User: The target is 5-carboxymethyl-2-hydroxymuconate isomerase, and the binder is a 72-residue minibinder.

Target: MPHLHLEYTANLTNLAVEKTLLRLNNVLMASGQFGSEFDIKSRAVKVETFLVGTSLSPRGFMAVRLSLLSGRSPQVKKQLSESLLAALQDLGDWPADIQVQLSVQVIDMDRESYSKVAIG

Starting design: VPPWFDDDDRKDNHNVRIKMLEHARARGLSPDAEREAEELMRQALAARAAGAGFDRLYELSEAILELVERNN

Predicted complex (target, then binder):
Amino acid sequence: MPHLHLEYTANLTNLAVEKTLLRLNNVLMASGQFGSEFDIKSRAVKVETFLVGTSLSPRGFMAVRLSLLSGRSPQVKKQLSESLLAALQDLGDWPADIQVQLSVQVIDMDRESYSKVAIG
Amino acid sequence: VPPWFDDDDRKDNHNVRIKMLEHARARGLSPDAEREAEELMRQALAARAAGAGFDRLYELSEAILELVERNN
Repeated sequence: MPHLHLEYTANLTNLAVEKTLLRLNNVLMASGQFGSEFDIKSRAVKVETFLVGTSLSPRGFMAVRLSLLSGRSPQVKKQLSESLLAALQDLGDWPADIQVQLSVQVIDMDRESYSKVAIG
Repeated sequence: VPPWFDDDDRKDNHNVRIKMLEHARARGLSPDAEREAEELMRQALAARAAGAGFDRLYELSEAILELVERNN
């Protein structure tokens, strides 16, 4: 049951957020790791207050966290993170005067404690 | 259609539907589902080659999603 969390700094004003989320979801579907596209739940948070390092130079970040039910190999998780990172890099609409850092983390969820139901 | 969803998104979505269909076929389908998947694949490839418009790609997307979900 994939949960995708995107955090992005508010100074990335050119970011098409819903389009970015769709592209990330499509990376997940193209991986063949998920049988139902309906199960992918993605969200984004604009980070209004942020600081990158100790410099006041214009800096920003996009951080993706992908939470998956446990059981996939380290190789599969690395491939997922690399594919998501490539999709972020390929967005290509970076502000010219901002140094942007991109990261993707894959986190295992405990299978035994995960609960879900669909309404409707 | 959301206003942010453009022609590039449309093409990307269609390519992903083709990959989803490939993955479902590779996991194994019943004979009836495999025949349906083979026909959908042929139509999806033809639509891509023809540069089909939104309505055609949406129709194929819904059919592929339904087949994949039903056989998941």

How does this design sit on the target?

Advisor: It lies along the target's Glu18 to Phe38 stretch, mostly helix with a short loop. All structures and binding changes described here are computed predictions, not experimental observations.

At one end, binder Trp4 and Phe5 cover target Leu22, while binder Asp6 and Asp9 form salt bridges with target Lys19. Along the binder's first helix, Asn13 and Val16 meet target Asn26, Met20 rests against target Met29, and His23 hydrogen-bonds to the backbone of target Ala30 and Gly32. From the binder's third helix and tail, Leu65, Glu69 and Asn72 reach target Glu37, Ser36 and Gly35, respectively.

User: What does p.Trp4Phe + p.His23Arg + p.Leu67Phe do to the binder?

Advisor: This variant is predicted to be strongly deleterious, so the starting design remains the current lead. No reliable placement emerges, leaving the new contacts unknown. Binder Trp4 normally lies against target Glu18, Lys19 and Leu22, and a smaller ring might cover them less well, but no single substitution can be blamed.

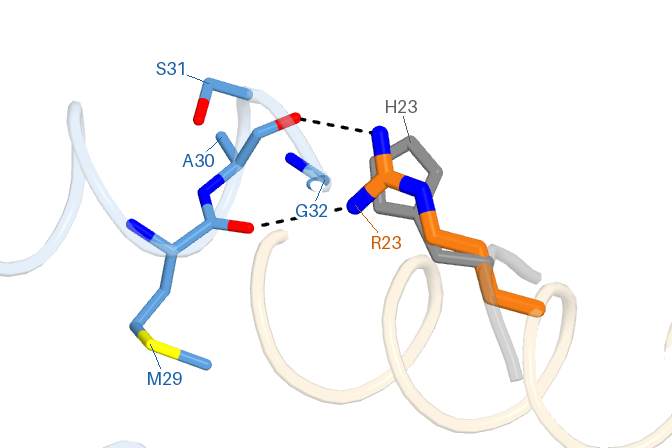
Binder p.His23Arg is shown by target Met29 to Gly32, with the old side chain gray, the new one orange and target residues blue. Here and below, any dashes link polar atoms that lie close in one sampled model; the discussion ignores those that don't recur across predictions.

User: What about p.Asp12Phe?

Advisor: It comes out ahead in the prediction and becomes the current lead. The aspartate, in the first helix, only grazes target Arg23, whereas phenylalanine lies against target Arg23 and Asn26. Binder Asp8 and Asp9 also gain salt bridges to that arginine. The ring probably helps by covering the arginine's hydrocarbon stem while leaving its charged tip available.

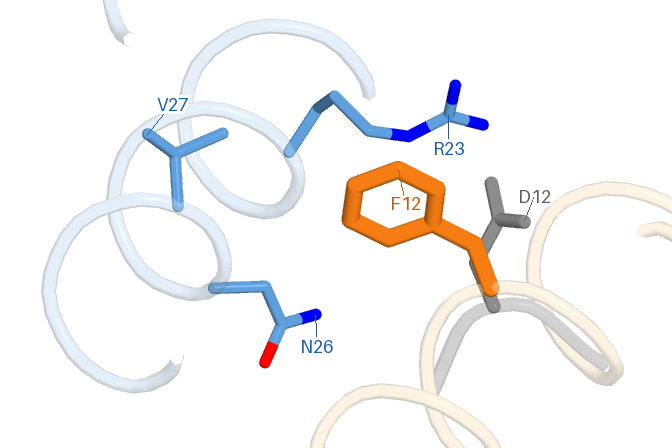
Binder p.Asp12Phe is shown with target Arg23, Asn26 and Val27.

User: And p.Phe12Gln at the same position?

Advisor: It is predicted to destabilize the complex, so Phe12 stays. Like aspartate, glutamine hardly reaches target Arg23, and it gives up the contact with target Asn26. This suggests that the ring itself matters, beyond the removal of a negative charge.

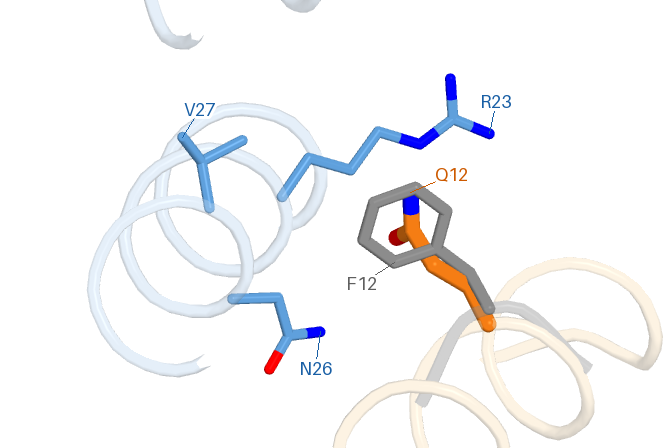
Binder p.Phe12Gln is shown with target Arg23, Asn26 and Val27.

User: How does p.Asn13Gln fare?

Advisor: It is predicted to be beneficial and is carried forward. Glutamine keeps the hydrogen bond to target Asn26 and also settles against that residue. Nearby, binder Phe12 now reaches target Val27, and binder Val16 reaches target Met29. The extra methylene plausibly lets the helix seat more closely while preserving the amide chemistry.

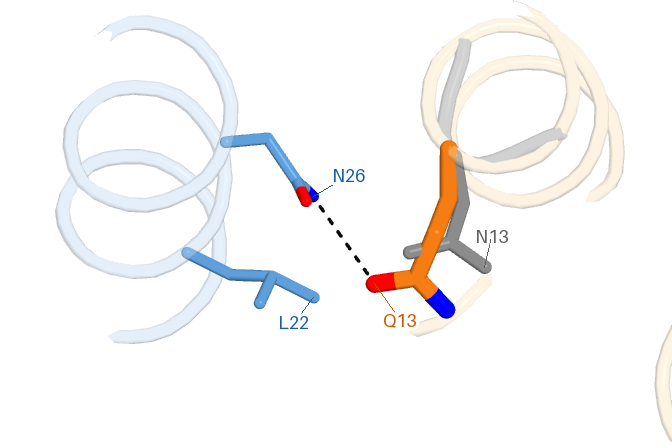
Binder p.Asn13Gln is shown with target Leu22 and Asn26.

User: What happens with p.Phe12Trp + p.Arg27Gln + p.Asn72Gln?

Advisor: The variant comes out far behind in the prediction. Tryptophan retains contact with target Asn26 but loses target Arg23 and Val27. Binder position 27 gives up a faint contact with target Gly32, and although Gln72 gains a hydrogen bond to the backbone of target Gly35, binder Glu69 loses its bond to target Ser36. The larger ring may fit poorly, but its effect is not isolated.

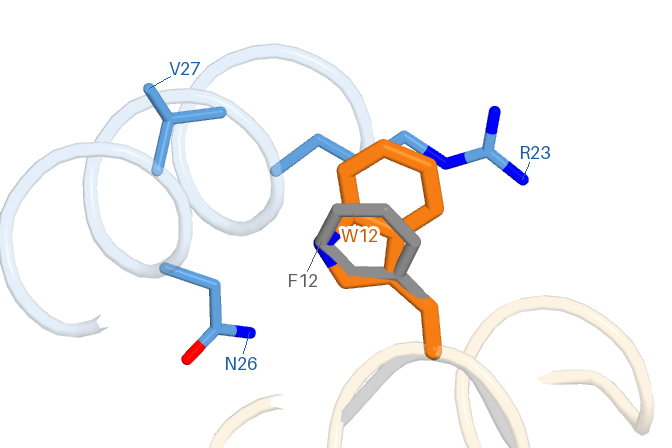
Binder p.Phe12Trp is shown with target Arg23, Asn26 and Val27.

User: What does p.Glu66Arg do?

Advisor: It is predicted to be deleterious and is not kept. Neither side chain at this third-helix position steadily touches the target. Binder Asn72 even gains a hydrogen bond to the backbone of target Gly35, so the contacts do not explain the result.

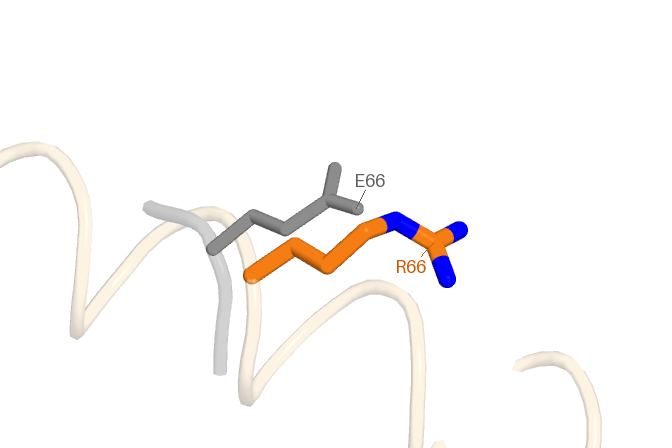
Binder p.Glu66Arg is shown with no target residue near enough to draw.

User: And p.His23Arg alone?

Advisor: It falls behind the current lead in the prediction. Arginine keeps the hydrogen bond to the backbone of target Ala30, but loses histidine's bond to target Gly32 and its contact with target Ser31. In this version of the binder, the compact ring seems to suit the end of the target helix better.

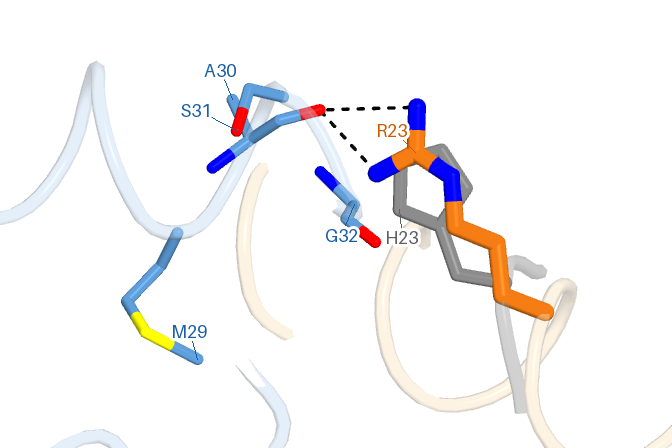
Binder p.His23Arg is shown with target Met29, Ala30, Ser31 and Gly32.

User: How about p.Arg25Met?

Advisor: This substitution is predicted to destabilize the complex and is dropped. Position 25 is in the binder's first helix, but neither residue there has a lasting target contact. The cause may lie within the binder, since the interface offers no explanation.

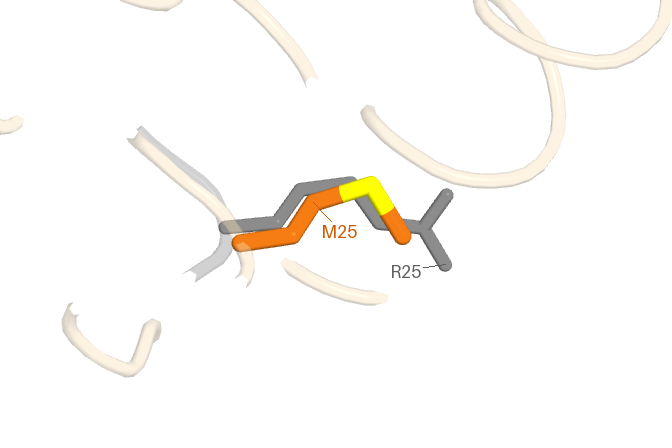
Binder p.Arg25Met is shown with no target residue near enough to draw.

User: What is the effect of p.Leu65Gln?

Advisor: It is predicted to be strongly deleterious, leaving the current lead unchanged. Leucine by now only brushes target Glu37, as does glutamine. Elsewhere, binder Phe12 loses target Val27, and binder His23 loses its bond to the backbone of target Gly32. Glutamine may disturb how the helices sit without adding an interaction in return.

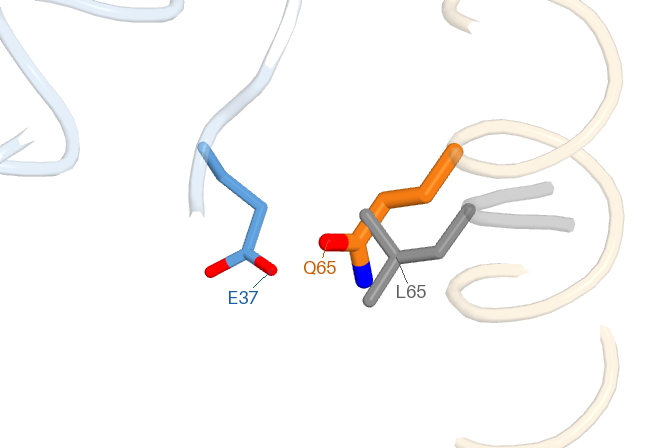
Binder p.Leu65Gln is shown with target Glu37.

User: What about p.His23Arg + p.Leu65Asn + p.Glu66Arg?

Advisor: The prediction puts this variant far behind. Binder Arg23 hydrogen-bonds to the target backbone at Met29 and Ala30, rather than Ala30 and Gly32. Binder Asn65 makes closer contact with target Glu37, including a hydrogen bond, while Arg66 stays off the target. These reasonable-looking contacts do not account for the loss.

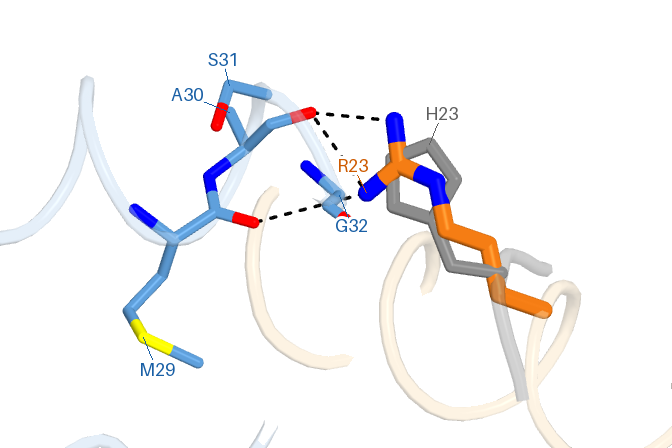
Binder p.His23Arg is shown beside target Met29 to Gly32.

User: And p.Arg10Leu + p.His23Arg + p.Leu65Asn?

Advisor: This combination is predicted to stabilize the complex, and all three substitutions join the current lead. Binder Arg23 again bonds to the backbone of target Met29 and Ala30, and Asn65 offers target Glu37 a hydrogen bond that leucine cannot. Binder Glu69 and Asn72 gain bonds to the backbone of target Glu37 and Gly35, respectively, though the salt bridges to target Arg23 disappear.

The only differences from the previous variant are Leu10 and the retained Glu66, neither of which steadily contacts the target. Residues outside the interface therefore appear to influence whether these bonds pay off, perhaps through helix stability or overall charge.

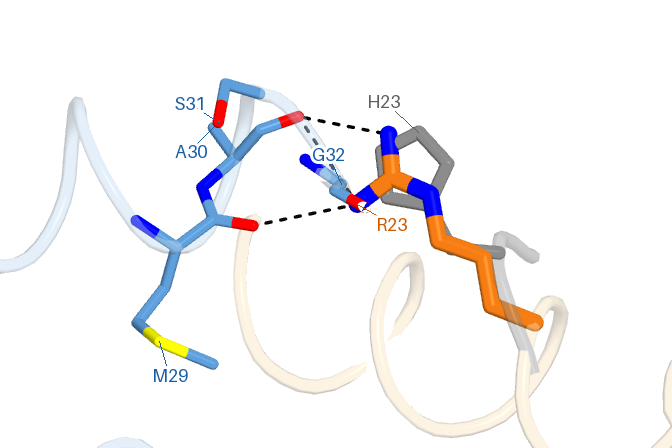
Binder p.His23Arg is shown with target Met29, Ala30, Ser31 and Gly32.

User: How does p.Met20Tyr compare?

Advisor: It is predicted to be deleterious, so Met20 stays. Tyrosine still meets target Met29 and additionally reaches target Glu37, bonding to its backbone. However, binder Gln13 loses its hydrogen bond to target Asn26, and binder Arg23 its bond to target Ala30. The rigid ring may make its new contacts by displacing the rest of the helix.

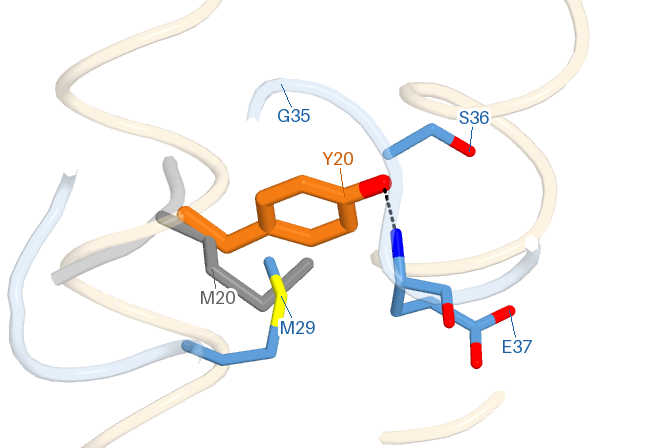
Binder p.Met20Tyr is shown with target Met29, Gly35, Ser36 and Glu37.

User: What comes of p.Arg25Met + p.Tyr58His + p.Glu66Arg?

Advisor: It is predicted to destabilize the complex greatly. None of these positions holds a target contact before or after. Salt bridges to target Arg23 return, but binder Arg23 and Glu69 lose their bonds to the backbone of target Met29 and Glu37, respectively. The effect looks indirect and cannot be assigned to one substitution.

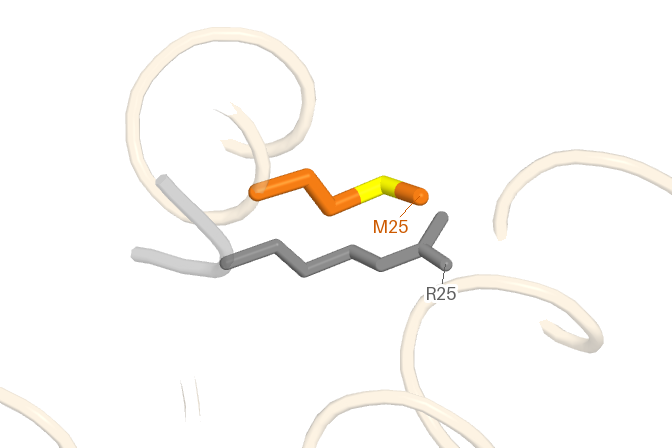
Binder p.Arg25Met is shown with no target residue in drawing range.

User: What about p.Asp8Val + p.Glu69Lys + p.Asn72Arg?

Advisor: This variant comes out far behind the current lead in the prediction. Lysine loses glutamate's hydrogen bonds to target Ser36 and the backbone of target Glu37, while Arg72 touches target Gly35 without asparagine's bond. Binder position 8 remains marginal. A positive charge might look attractive near target Glu37, but lysine cannot accept hydrogen bonds as glutamate does, which may be part of the cost.

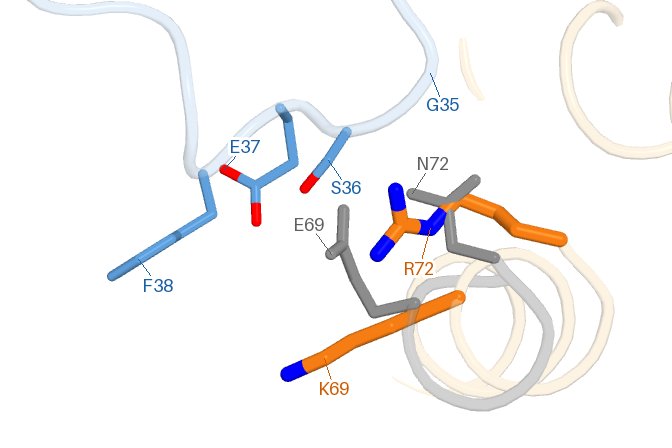
Binder p.Glu69Lys + p.Asn72Arg is shown with target Gly35, Ser36, Glu37 and Phe38.

User: And p.Asp32Glu?

Advisor: It is predicted to be neutral and is not adopted. Neither residue engages the target from this site in the binder's second helix, and the charge is preserved.

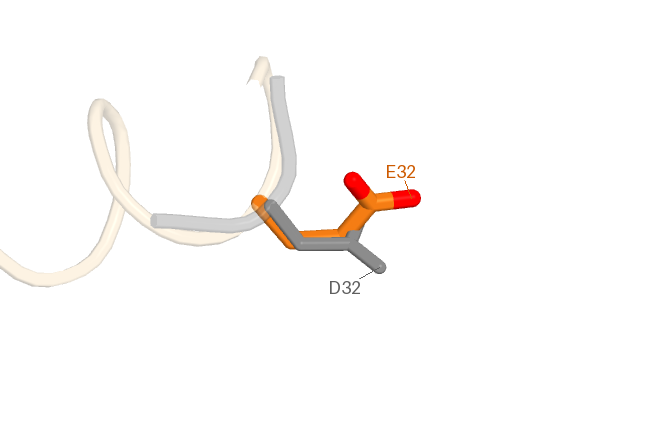
Binder p.Asp32Glu is shown with no target residue in drawing range.

User: What does p.Glu66Arg do on the current lead?

Advisor: Here it comes out about level in the prediction, and Glu66 stays. There is still no steady target contact with either residue. The same substitution is predicted to be deleterious in the earlier lead, so its cost seems to depend on the surrounding sequence.

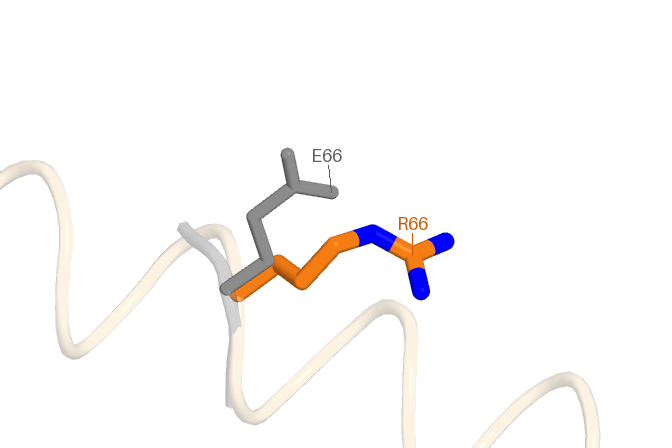
Binder p.Glu66Arg is shown with no target residue in drawing range.

User: How does p.Val16Ile fare?

Advisor: It is predicted to be strongly deleterious. Both side chains sit against target Asn26, Met29 and Ala30, so the contacts alone do not explain it. One possibility is that valine already fills this central space, leaving no room for another carbon.

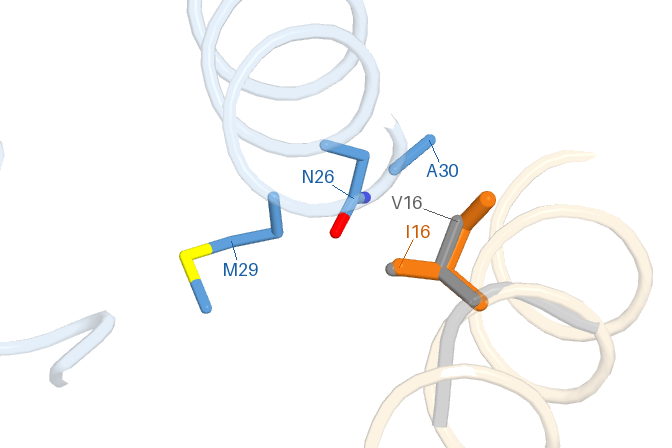
Binder p.Val16Ile is shown with target Asn26, Met29 and Ala30.

User: Which design is best overall?

Advisor: The design carrying p.Arg10Leu + p.Asp12Phe + p.Asn13Gln + p.His23Arg + p.Leu65Asn comes out far ahead of the start in the prediction, with a confidently modelled interface.

Final design: VPPWFDDDDLKFQHNVRIKMLERARARGLSPDAEREAEELMRQALAARAAGAGFDRLYELSEAINELVERNN

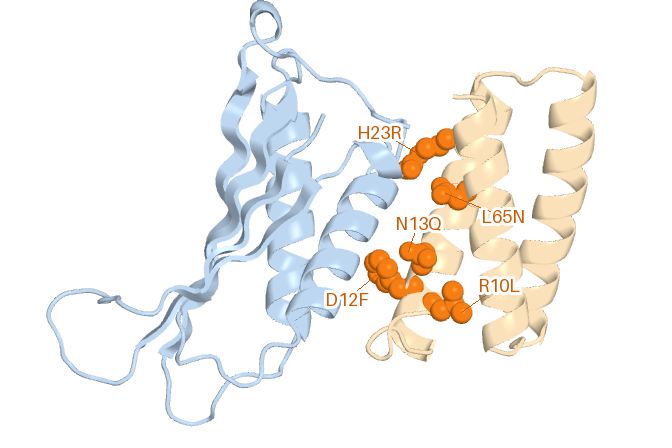
The whole final complex is shown with the target pale blue, the binder pale orange and side chains that differ from the start as orange spheres.

User: What does this target want from a binder?

Advisor: The predictions favor a closely fitted, largely nonpolar helix face against target Arg23 to Ala30. That means phenylalanine at binder position 12, glutamine's longer amide at 13, small valine at 16 and flexible methionine at 20. Binder Trp4 and Phe5 cover target Leu22, and binder Asp6 and Asp9 pair with target Lys19, though no variant tests these individually.

At the other end, the predictions favor hydrogen bonding: binder Arg23 to the backbone at the end of the target helix, and binder Asn65, Glu69 and Asn72 to target Gly35 through Glu37. Binder Arg23 and Asn65 come out ahead only together with Leu10, so they are best treated as a set.

The predictions disfavor extra bulk at binder positions 16 and 20, aspartate or glutamine at 12, glutamine at 65 and methionine at 25. Tryptophan at 12 and positive charges at 69 and 72 are also suspect, though they appear only in combinations.